# Mutating a nanobody against a mercuric resistance regulator

The target is the mercuric resistance operon regulatory protein from Alphaproteobacteria.

Target sequence: MIAIGEASRRSGVGIETIRYYEREGVVPRPVRAANNRRLYSEDDVGRLRFLKRCRDLGFPLADAKALLELSHRDDDECQSVKTIAERHTAKVREKIEELQRLEAALAELTRNCSDGNVSCPMLNRLSR

Starting nanobody, numbered sequentially along the chain: EVQLVESGGGLVQAGGSLRLSCVASGIKRKSRQMAWYRQPPGNERDWVATIYGSKTYYADSVKGRFTVSRDNAKNTLYLQMNSLEPEDTATYYCWDNLRLIWGQGTLVTVSS

A model of the two together, with the target as the first chain:
């Protein structure tokens, strides 16, 4: 078993985020060594890494926890996993469309910025 | 469906002993890491003991008094509790670290 610093390094989850997950019941309170030090197994690190990967894909923490719990069941919960993933994929697609519209708006604002102007249309719009 | 069922709790006088059992049912793959946790009345659930492969780990408050063991053939985790104190009064929970599941708990009451 390894200490929290090494668990953080191997999982990519920050130390304070690991402590937060423990407090919120996302993960159980850890095994303790003498001097009350937190200890983590390879399975504990793998769980933290799985949560990190889900969060990097944009899943809310509640969905990341649900996916984690489903991924470790002996029974096949594949339909529940598919439902969560498809819902999130739809949200990601909506965000892509939104970002594409933002890109076009910024390009238009940049074209509208003429030499010699005393006020910037982009700054005026963002200030509103 | 995998389930954990604890048993062996009850009322015991200080200085006494109890043996808790946690039977896992519906498992296809054995967990390498199992643990006991306890929740004293009005308090948070705290770690008690862990078995990880052949290694055991204990909270300082129970070291020397409690022994965690398992029988893989019976899919059973045990907690032998000796020299019980009133401070050991709690609901004891079994934890499967592979499947991220809890048992329903078994109440241990230690009277003075």
């Amino acid at each position: 078993m390894i200490a929290i610093g090494e668990a953080s390094r191997r999982s990519g989850v920050g130390i304070e985020t690991i402590r937060y997950y423990e407090r919120e019941g996302v993960v159980p309170r850890p095994v303790r060594a003498a001097n009350n030090r937190r200890l983590y197994s390879e399975d504990d690190v793998g769980r933290l890494r799985f949560l990190k990967r889900c969060r990097d894909l944009g899943f809310p923490l509640a969905d990341a926890k649900a996916l984690l719990e489903l991924s470790h069941r002996d029974d096949d919960e594949c339909q529940s996993v598919k439902t969560i993933a498809e819902r999130h994929t739809a949200k990601v697609r909506e965000k892509i469309e939104e970002l594409q519209r933002l890109e076009a708006a910024l390009a238009e604002l940049t074209r509208n910025c003429s030499d010699g102007n005393v006020s910037c249309p982009m700054l005026n719009r963002l200030s509103r | 469906e995998v389930q954990l069922v604890e048993s062996g709790g009850g009322l015991v006088q200080a200085g006494g002993s109890l043996r808790l059992s946690c039977v896992a049912s519906g498992i296809k793959r054995k967990s390498r890491q199992m643990a006991w946790y306890r929740q004293p009345p009005g308090n948070e659930r705290d770690w008690v003991a862990t078995i990880y492969g052949s290694k055991t780990y204990y909270a300082d408050s129970v070291k020397g008094r409690f022994t965690v063991s398992r029988d893989n053939a019976k899919n059973t985790l045990y907690l032998q509790m000796n020299s019980l104190e009133p401070e050991d009064t709690a609901t004891y929970y079994c934890w499967d670290n592979l499947r991220l599941i809890w048992g329903q708990g078994t109440l241990v009451t230690v009277s003075s």

All structures and binding outcomes here are computed predictions, with no experiment behind them.

Round 1. The starting nanobody, our first parent, receives Q33R+K55E. Q33 in CDR1 hydrogen-bonds to target S41, while K55 in CDR2 has no steady partner. Predicted binding is much weaker, and the pair is dropped. The model cannot place the variant reliably. Arginine may be too long for the space beside S41, though the charge reversal at 55 could also matter.

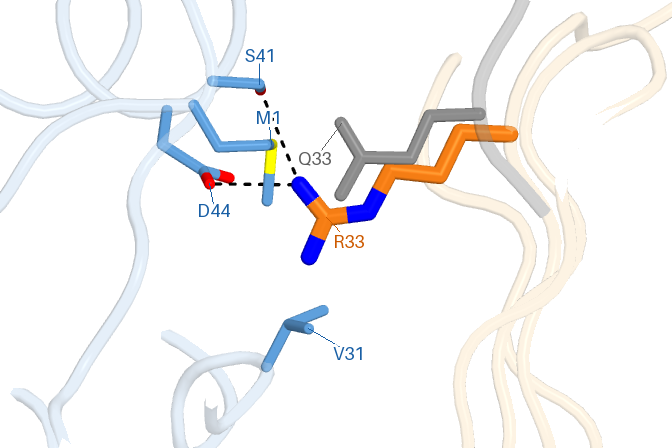
Q33R near target M1, V31, S41 and D44, with the old side chain gray, the new one orange and target residues blue. Throughout, dashed lines are the polar contacts of just the one model drawn; the text follows the consensus of the predictions, so the two can differ.

Round 2. R99K+L100D alters CDR3, where R99 forms a salt bridge with target D74 and L100 rests against target R47, L68 and E69. Expected affinity is about the same, so the parent stays. The nanobody docks differently, with K99 free and D100 paired with target R29. The result therefore says little about aspartate at the original leucine site.

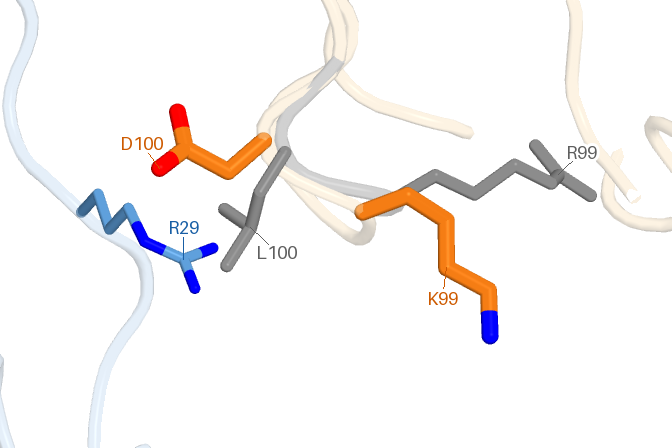
R99K+L100D with target R29, the old binder laid onto the new pose.

Round 3. L98R+R99Q replaces CDR3 residue L98, whose backbone hydrogen-bonds to target H72, and the arginine paired with target D74. The pair is predicted to boost binding and gives the new parent. R98 only grazes H72, but Q99 hydrogen-bonds to both the side chain and backbone of D74, which also gains a bond from the backbone of binder R29. This network may outweigh the lost salt bridge.

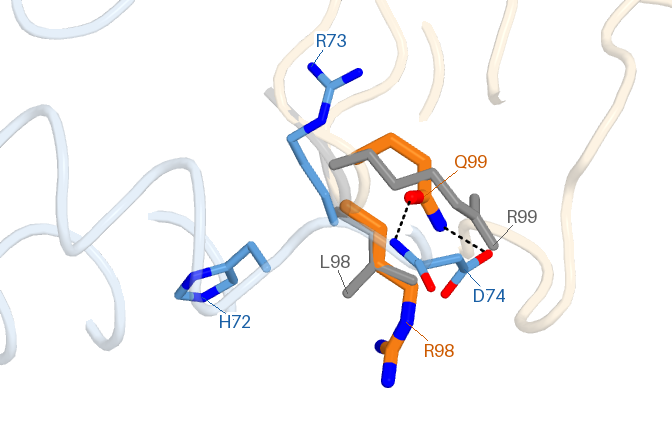
L98R+R99Q beside target H72, R73 and D74.

Round 4. Q33K+N97K puts lysines at two polar positions: Q33 bonds to target S41, and N97 in CDR3 to target D44 and R47. By the model, this variant is far less likely to bind, and it is discarded. No dependable complex emerges. Long, charged side chains probably cannot reproduce the hydrogen bonds of the two amides.

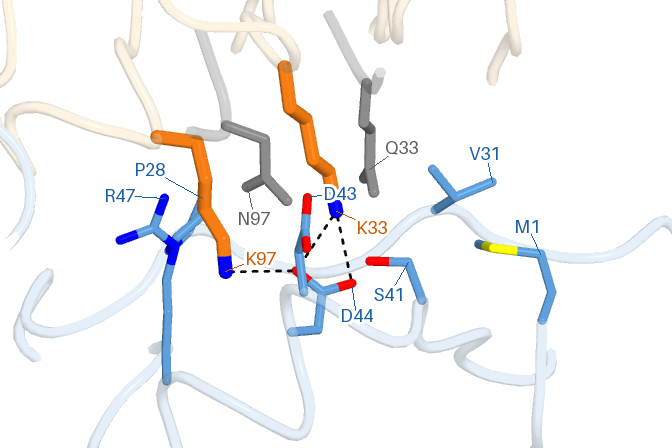
Q33K+N97K near target S41, D43, D44 and R47.

Round 5. S54D+L100W changes a CDR2 serine with no steady contact and the leucine now lying against target R47, L68 and H72. The variant is expected to be a stronger binder and becomes the parent. W100 spans target V27, P28, R47, L68 and E69, and R47 trades a bond with binder N97's side chain for one with R98's backbone. D54 stays free, so the broad indole ring is the likelier contributor, although it is not tested alone.

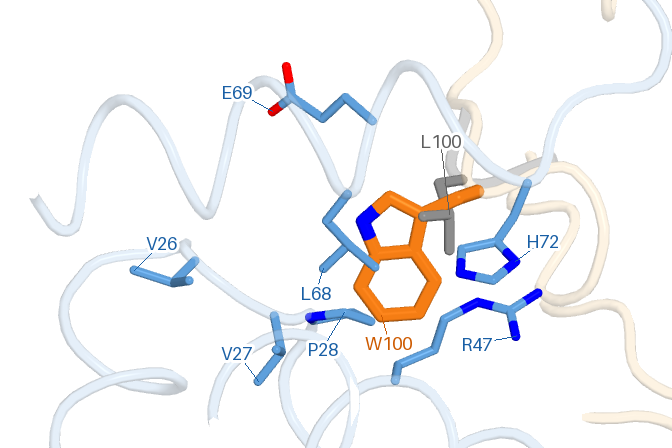
L100W among target V27, P28, R47, L68 and E69.

Round 6. T50I+W100P changes that tryptophan together with T50 in CDR2, which sits against target V31. The mutations are expected to reduce affinity sharply, and neither is kept. The binding geometry becomes uncertain. Proline removes the ring's wide contact surface and constrains the backbone, which could disrupt CDR3, and isoleucine may add its own cost.

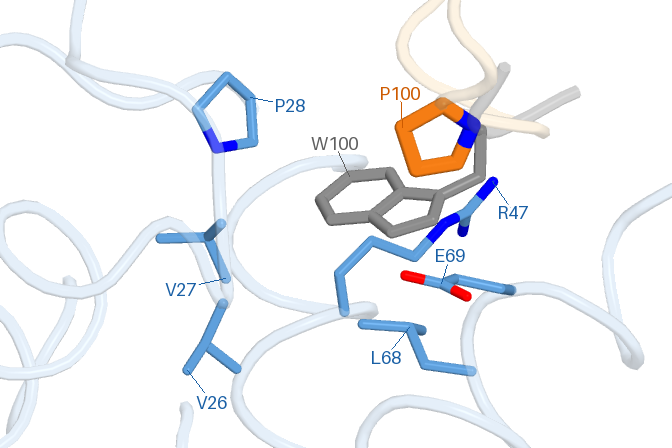
W100P laid onto the parent's pose, near target V27, P28, R47 and L68.

Round 7. N97P+W100Y replaces the same tryptophan and N97, which bonds to target D44 and, through its backbone, to target R47. Predicted binding hardly moves, and the parent stands. P97 keeps only the backbone bond, while Y100 contacts target R47, L68, E69 and H72. Binder R98 settles against target D43, and CDR1 loses contacts with target D74. Tyrosine seems a workable aromatic substitute in this combination.

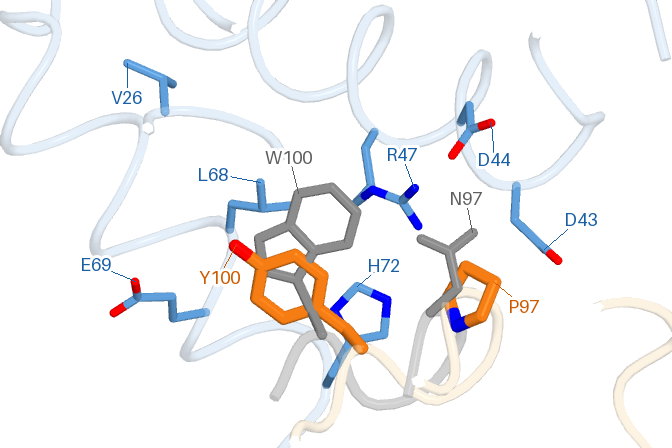
N97P+W100Y with target D44, R47, L68, E69 and H72.

Round 8. W95V+N97E acts on CDR3, where W95 lies against target P28 and N97 bonds to target D44 and R47. A much weaker binder is expected, so the pair is set aside. With no trustworthy pose, the reasons are conjecture: valine may cover the proline poorly, and glutamate would bring negative charge toward target D43 and D44.

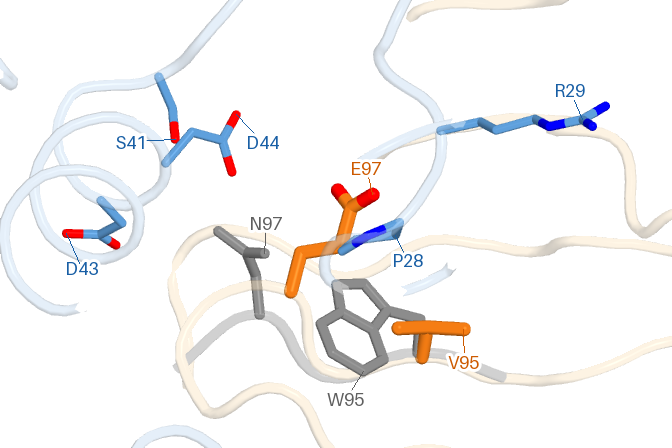
W95V+N97E laid onto the parent's pose, near target P28, D43 and D44.

Round 9. Y57H+I101T changes the CDR2 tyrosine covering target M1 and V31, and a CDR3 isoleucine that brushes target R73. This is predicted to diminish binding greatly and is not retained. The model finds no convincing placement. Both replacements are smaller and more polar, and since I101 is peripheral, lost packing at 57 is the more plausible cause.

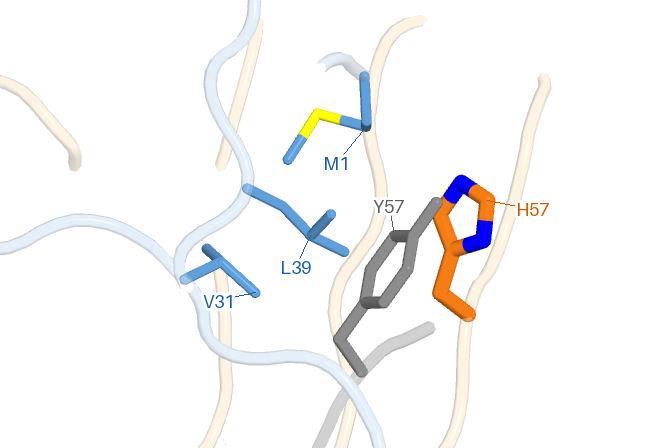
Y57H beside target M1, V31 and L39.

Round 10. In K28R+W100M, the CDR1 lysine being replaced hydrogen-bonds to target D74, and the tryptophan reaches from target V27 and P28 to L68 and E69. Expected affinity is essentially level, leaving the parent in place. R28 still touches D74, and M100 contacts target R47, L68 and H72. Several hydrogen bonds to D74 and R47 disappear, so the contacts do not explain the tie.

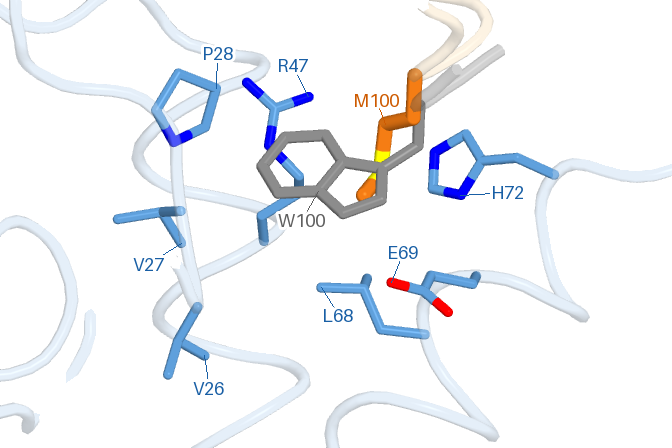
W100M among target V27, P28, R47, L68 and H72.

Round 11. T50D+Y52R introduces charges into CDR2, where T50 meets target V31 and Y52 covers target M1 and S41. The model rates the variant far less likely to bind, and it goes no further. It has no well-defined docking. Burying aspartate against valine is probably costly, and arginine may be a poor replacement for a ring against methionine.

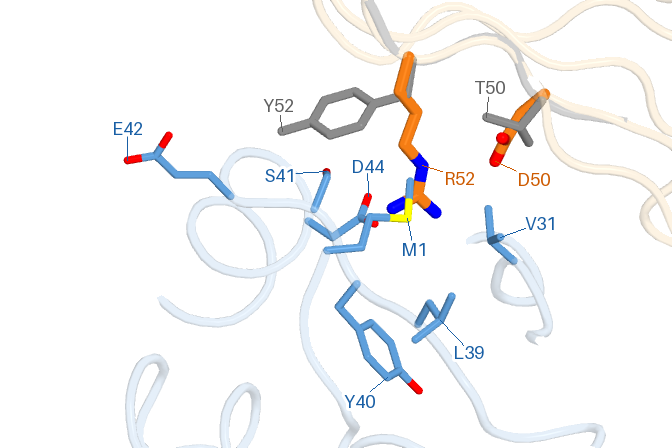
T50D+Y52R laid onto the parent's pose, near target M1, V31 and S41.

Round 12. N97D+W100L makes the partner of target D44 acidic and restores leucine at the site around target L68. Predicted binding is far weaker, and the parent is kept. D97 forms a salt bridge with target R47 but sits close to target D43 and D44, where repulsion probably outweighs that gain. L100 also gives up target V27, P28 and E69, and binder R98 loses its backbone bond to R47.

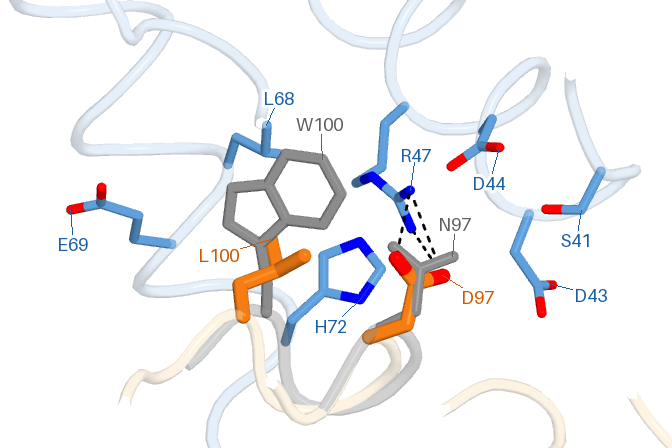
N97D+W100L with target D43, D44, R47, L68 and H72.

Round 13. Q33N+W100M shortens the amide bonded to target S41 and replaces the ring lying between target P28 and L68. The pair is expected to reduce affinity and is dropped. N33 only skims target M1 and S41, and M100 sits as before. Bonds to target D74 are lost, though binder N97 and R98 gain polar contacts. Since W100M is tolerated in round 10, asparagine's shorter reach is a reasonable suspect.

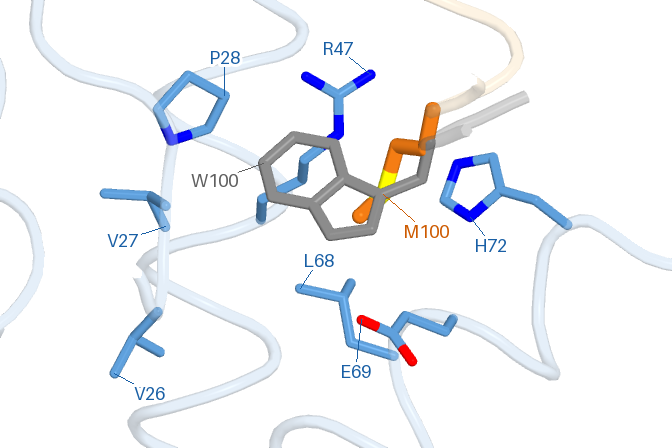
W100M near target P28, R47, L68, E69 and H72.

Round 14. R98D+W100M combines the same tryptophan replacement with a charge reversal at R98, whose backbone bonds to target R47. This is expected to be a weaker binder, so the parent continues. D98 lies near target D43, suggesting repulsion. M100 again misses target V27 and P28, and binder R29 loses its bond to target D74.

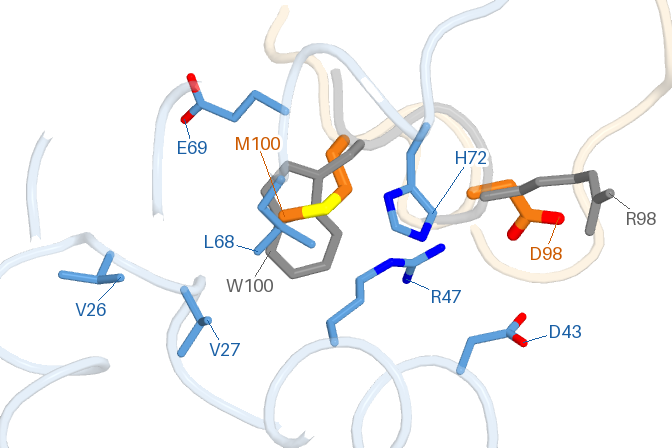
R98D+W100M with target D43, R47, L68 and H72.

Round 15. T50I+Y57D changes two CDR2 residues resting on target V31, with Y57 also covering target M1. Predicted binding is much weaker, and both are discarded. I50 still meets V31, but D57 only brushes target R32 and A33. Elsewhere CDR3 gains contacts while bonds to target D74 break. As in round 9, losing the tyrosine's hydrophobic cover may be responsible, though T50I is not cleared.

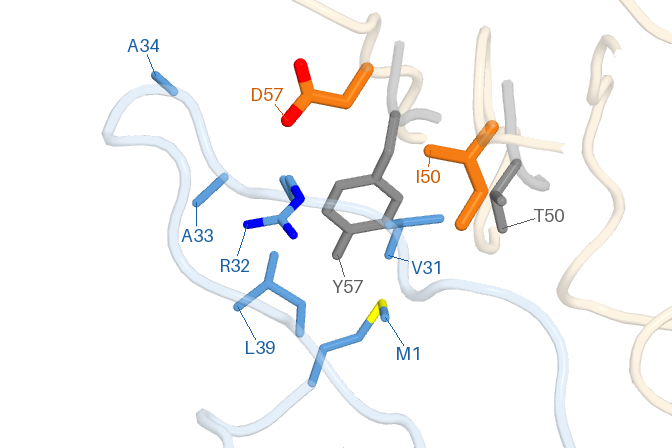
T50I+Y57D near target M1, V31, R32 and A33.

Round 16. R29Q+N97Y replaces binder R29 in CDR1, whose backbone bonds to target D74, and the asparagine bonded to target D44 and R47. By the model, binding is less likely, and the parent remains. Q29 has no steady partner. Y97 reaches target P28 and keeps the backbone bond to R47, but the added packing apparently does not repay the lost bonds to D44 and D74.

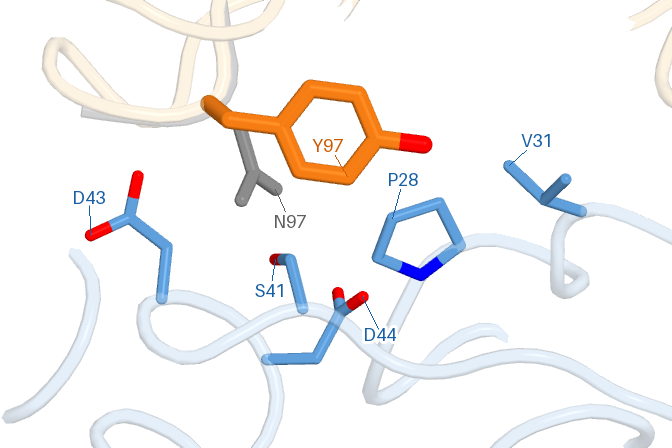
N97Y beside target P28, S41, D43 and D44.

Round 17. R32Y+G53D changes binder R32 in CDR1, which grazes target D43, and G53 in CDR2, which has no steady contact. The pair is expected to enhance affinity and is carried into a new parent. Neither new residue holds the target. Instead, binder R98 gains a salt bridge with D43 and W100 adds target H72, while CDR1 loses contacts with target D74. The effect may be an indirect adjustment of the loops, but the contacts do not settle it.

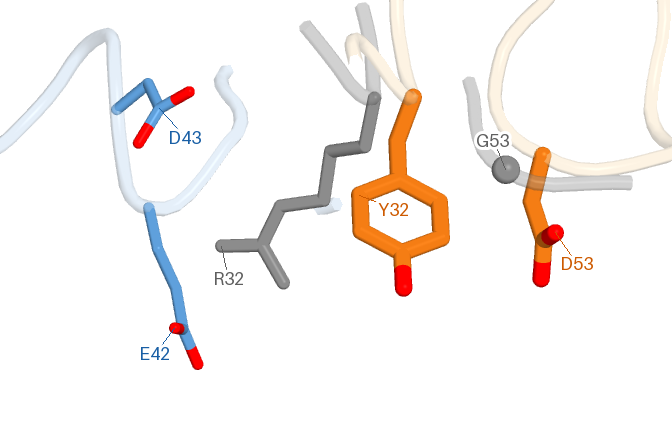
R32Y+G53D with target E42 and D43.

Round 18. K28R+W100M is repeated on this parent, where K28 scarcely reaches target D74 and W100's contacts include target H72. Here it is predicted to diminish binding, and it is not kept. R28 meets D74, while M100 covers only target R47, L68 and H72. R47 gains a bond from binder N97 and loses one from R98. The contrast with round 10 suggests that tryptophan may be worth more in this background.

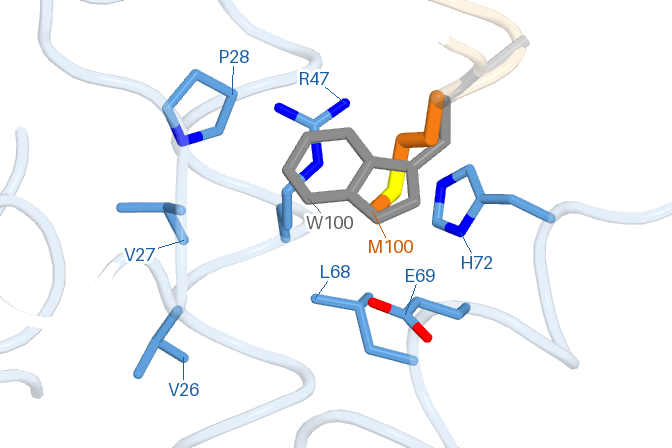
W100M among target V27, P28, R47, L68, E69 and H72.

Round 19. Y52M+Y57L replaces two CDR2 rings: Y52 on target M1 and S41, and Y57 on target M1, V31 and L39. Predicted binding is weaker, so the parent is retained. M52 keeps only M1, and L57 only V31. Hydrophobic character alone seems insufficient, probably because flat rings cover more of this surface.

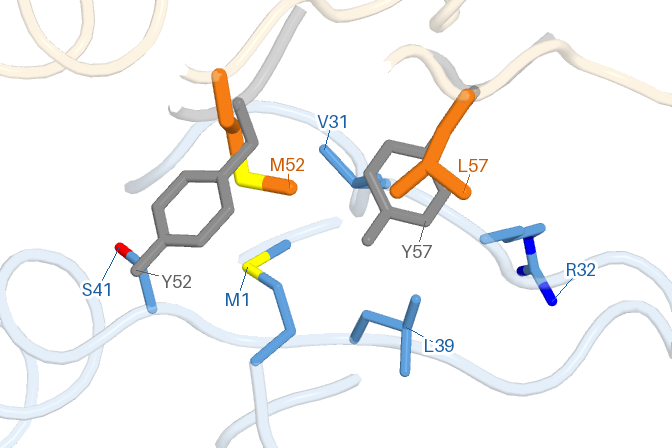
Y52M+Y57L near target M1, V31, L39 and S41.

The best design comes from round 17 and carries R32Y+G53D+S54D+L98R+R99Q+L100W. It is expected to be a much stronger binder than the starting nanobody, and its interface is modelled with confidence.

Final sequence: EVQLVESGGGLVQAGGSLRLSCVASGIKRKSYQMAWYRQPPGNERDWVATIYDDKTYYADSVKGRFTVSRDNAKNTLYLQMNSLEPEDTATYYCWDNRQWIWGQGTLVTVSS

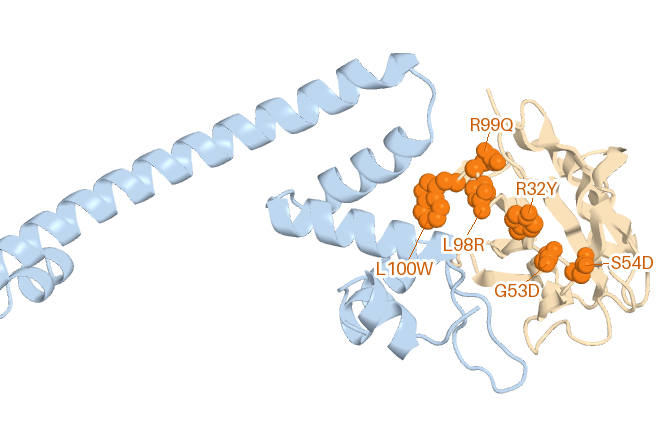
The final complex, with the target pale blue, the binder pale orange and side chains that differ from the start as orange spheres.

What does this target want from a binder? Mutations come in pairs throughout, so preferences at single positions are inferences. The predictions favor a broad aromatic at binder position 100, preferably tryptophan, spanning target V27 and P28 and the helical residues R47, L68, E69 and H72. They also favor tyrosines at 52 and 57, with threonine at 50, over target M1, V31, L39 and S41. Binder W95 and the unmutated framework residues Y37, W47 and W102 cover target P28, R29, V31 and R32, while binder E44 and D46 pair with target R29.

For polar contacts, the predictions favor glutamine at 33 to reach target S41, asparagine at 97 for target D44 (proline is tolerated alongside Y100), and arginine at 98 for target D43. Contacts with target D74 appear dispensable, since the final design keeps no steady ones. The model disfavors acidic residues at 97 or 98, positive charge at 33, added charges at 50 and 52, proline at 100, and smaller replacements for the rings at 52, 57 and 95.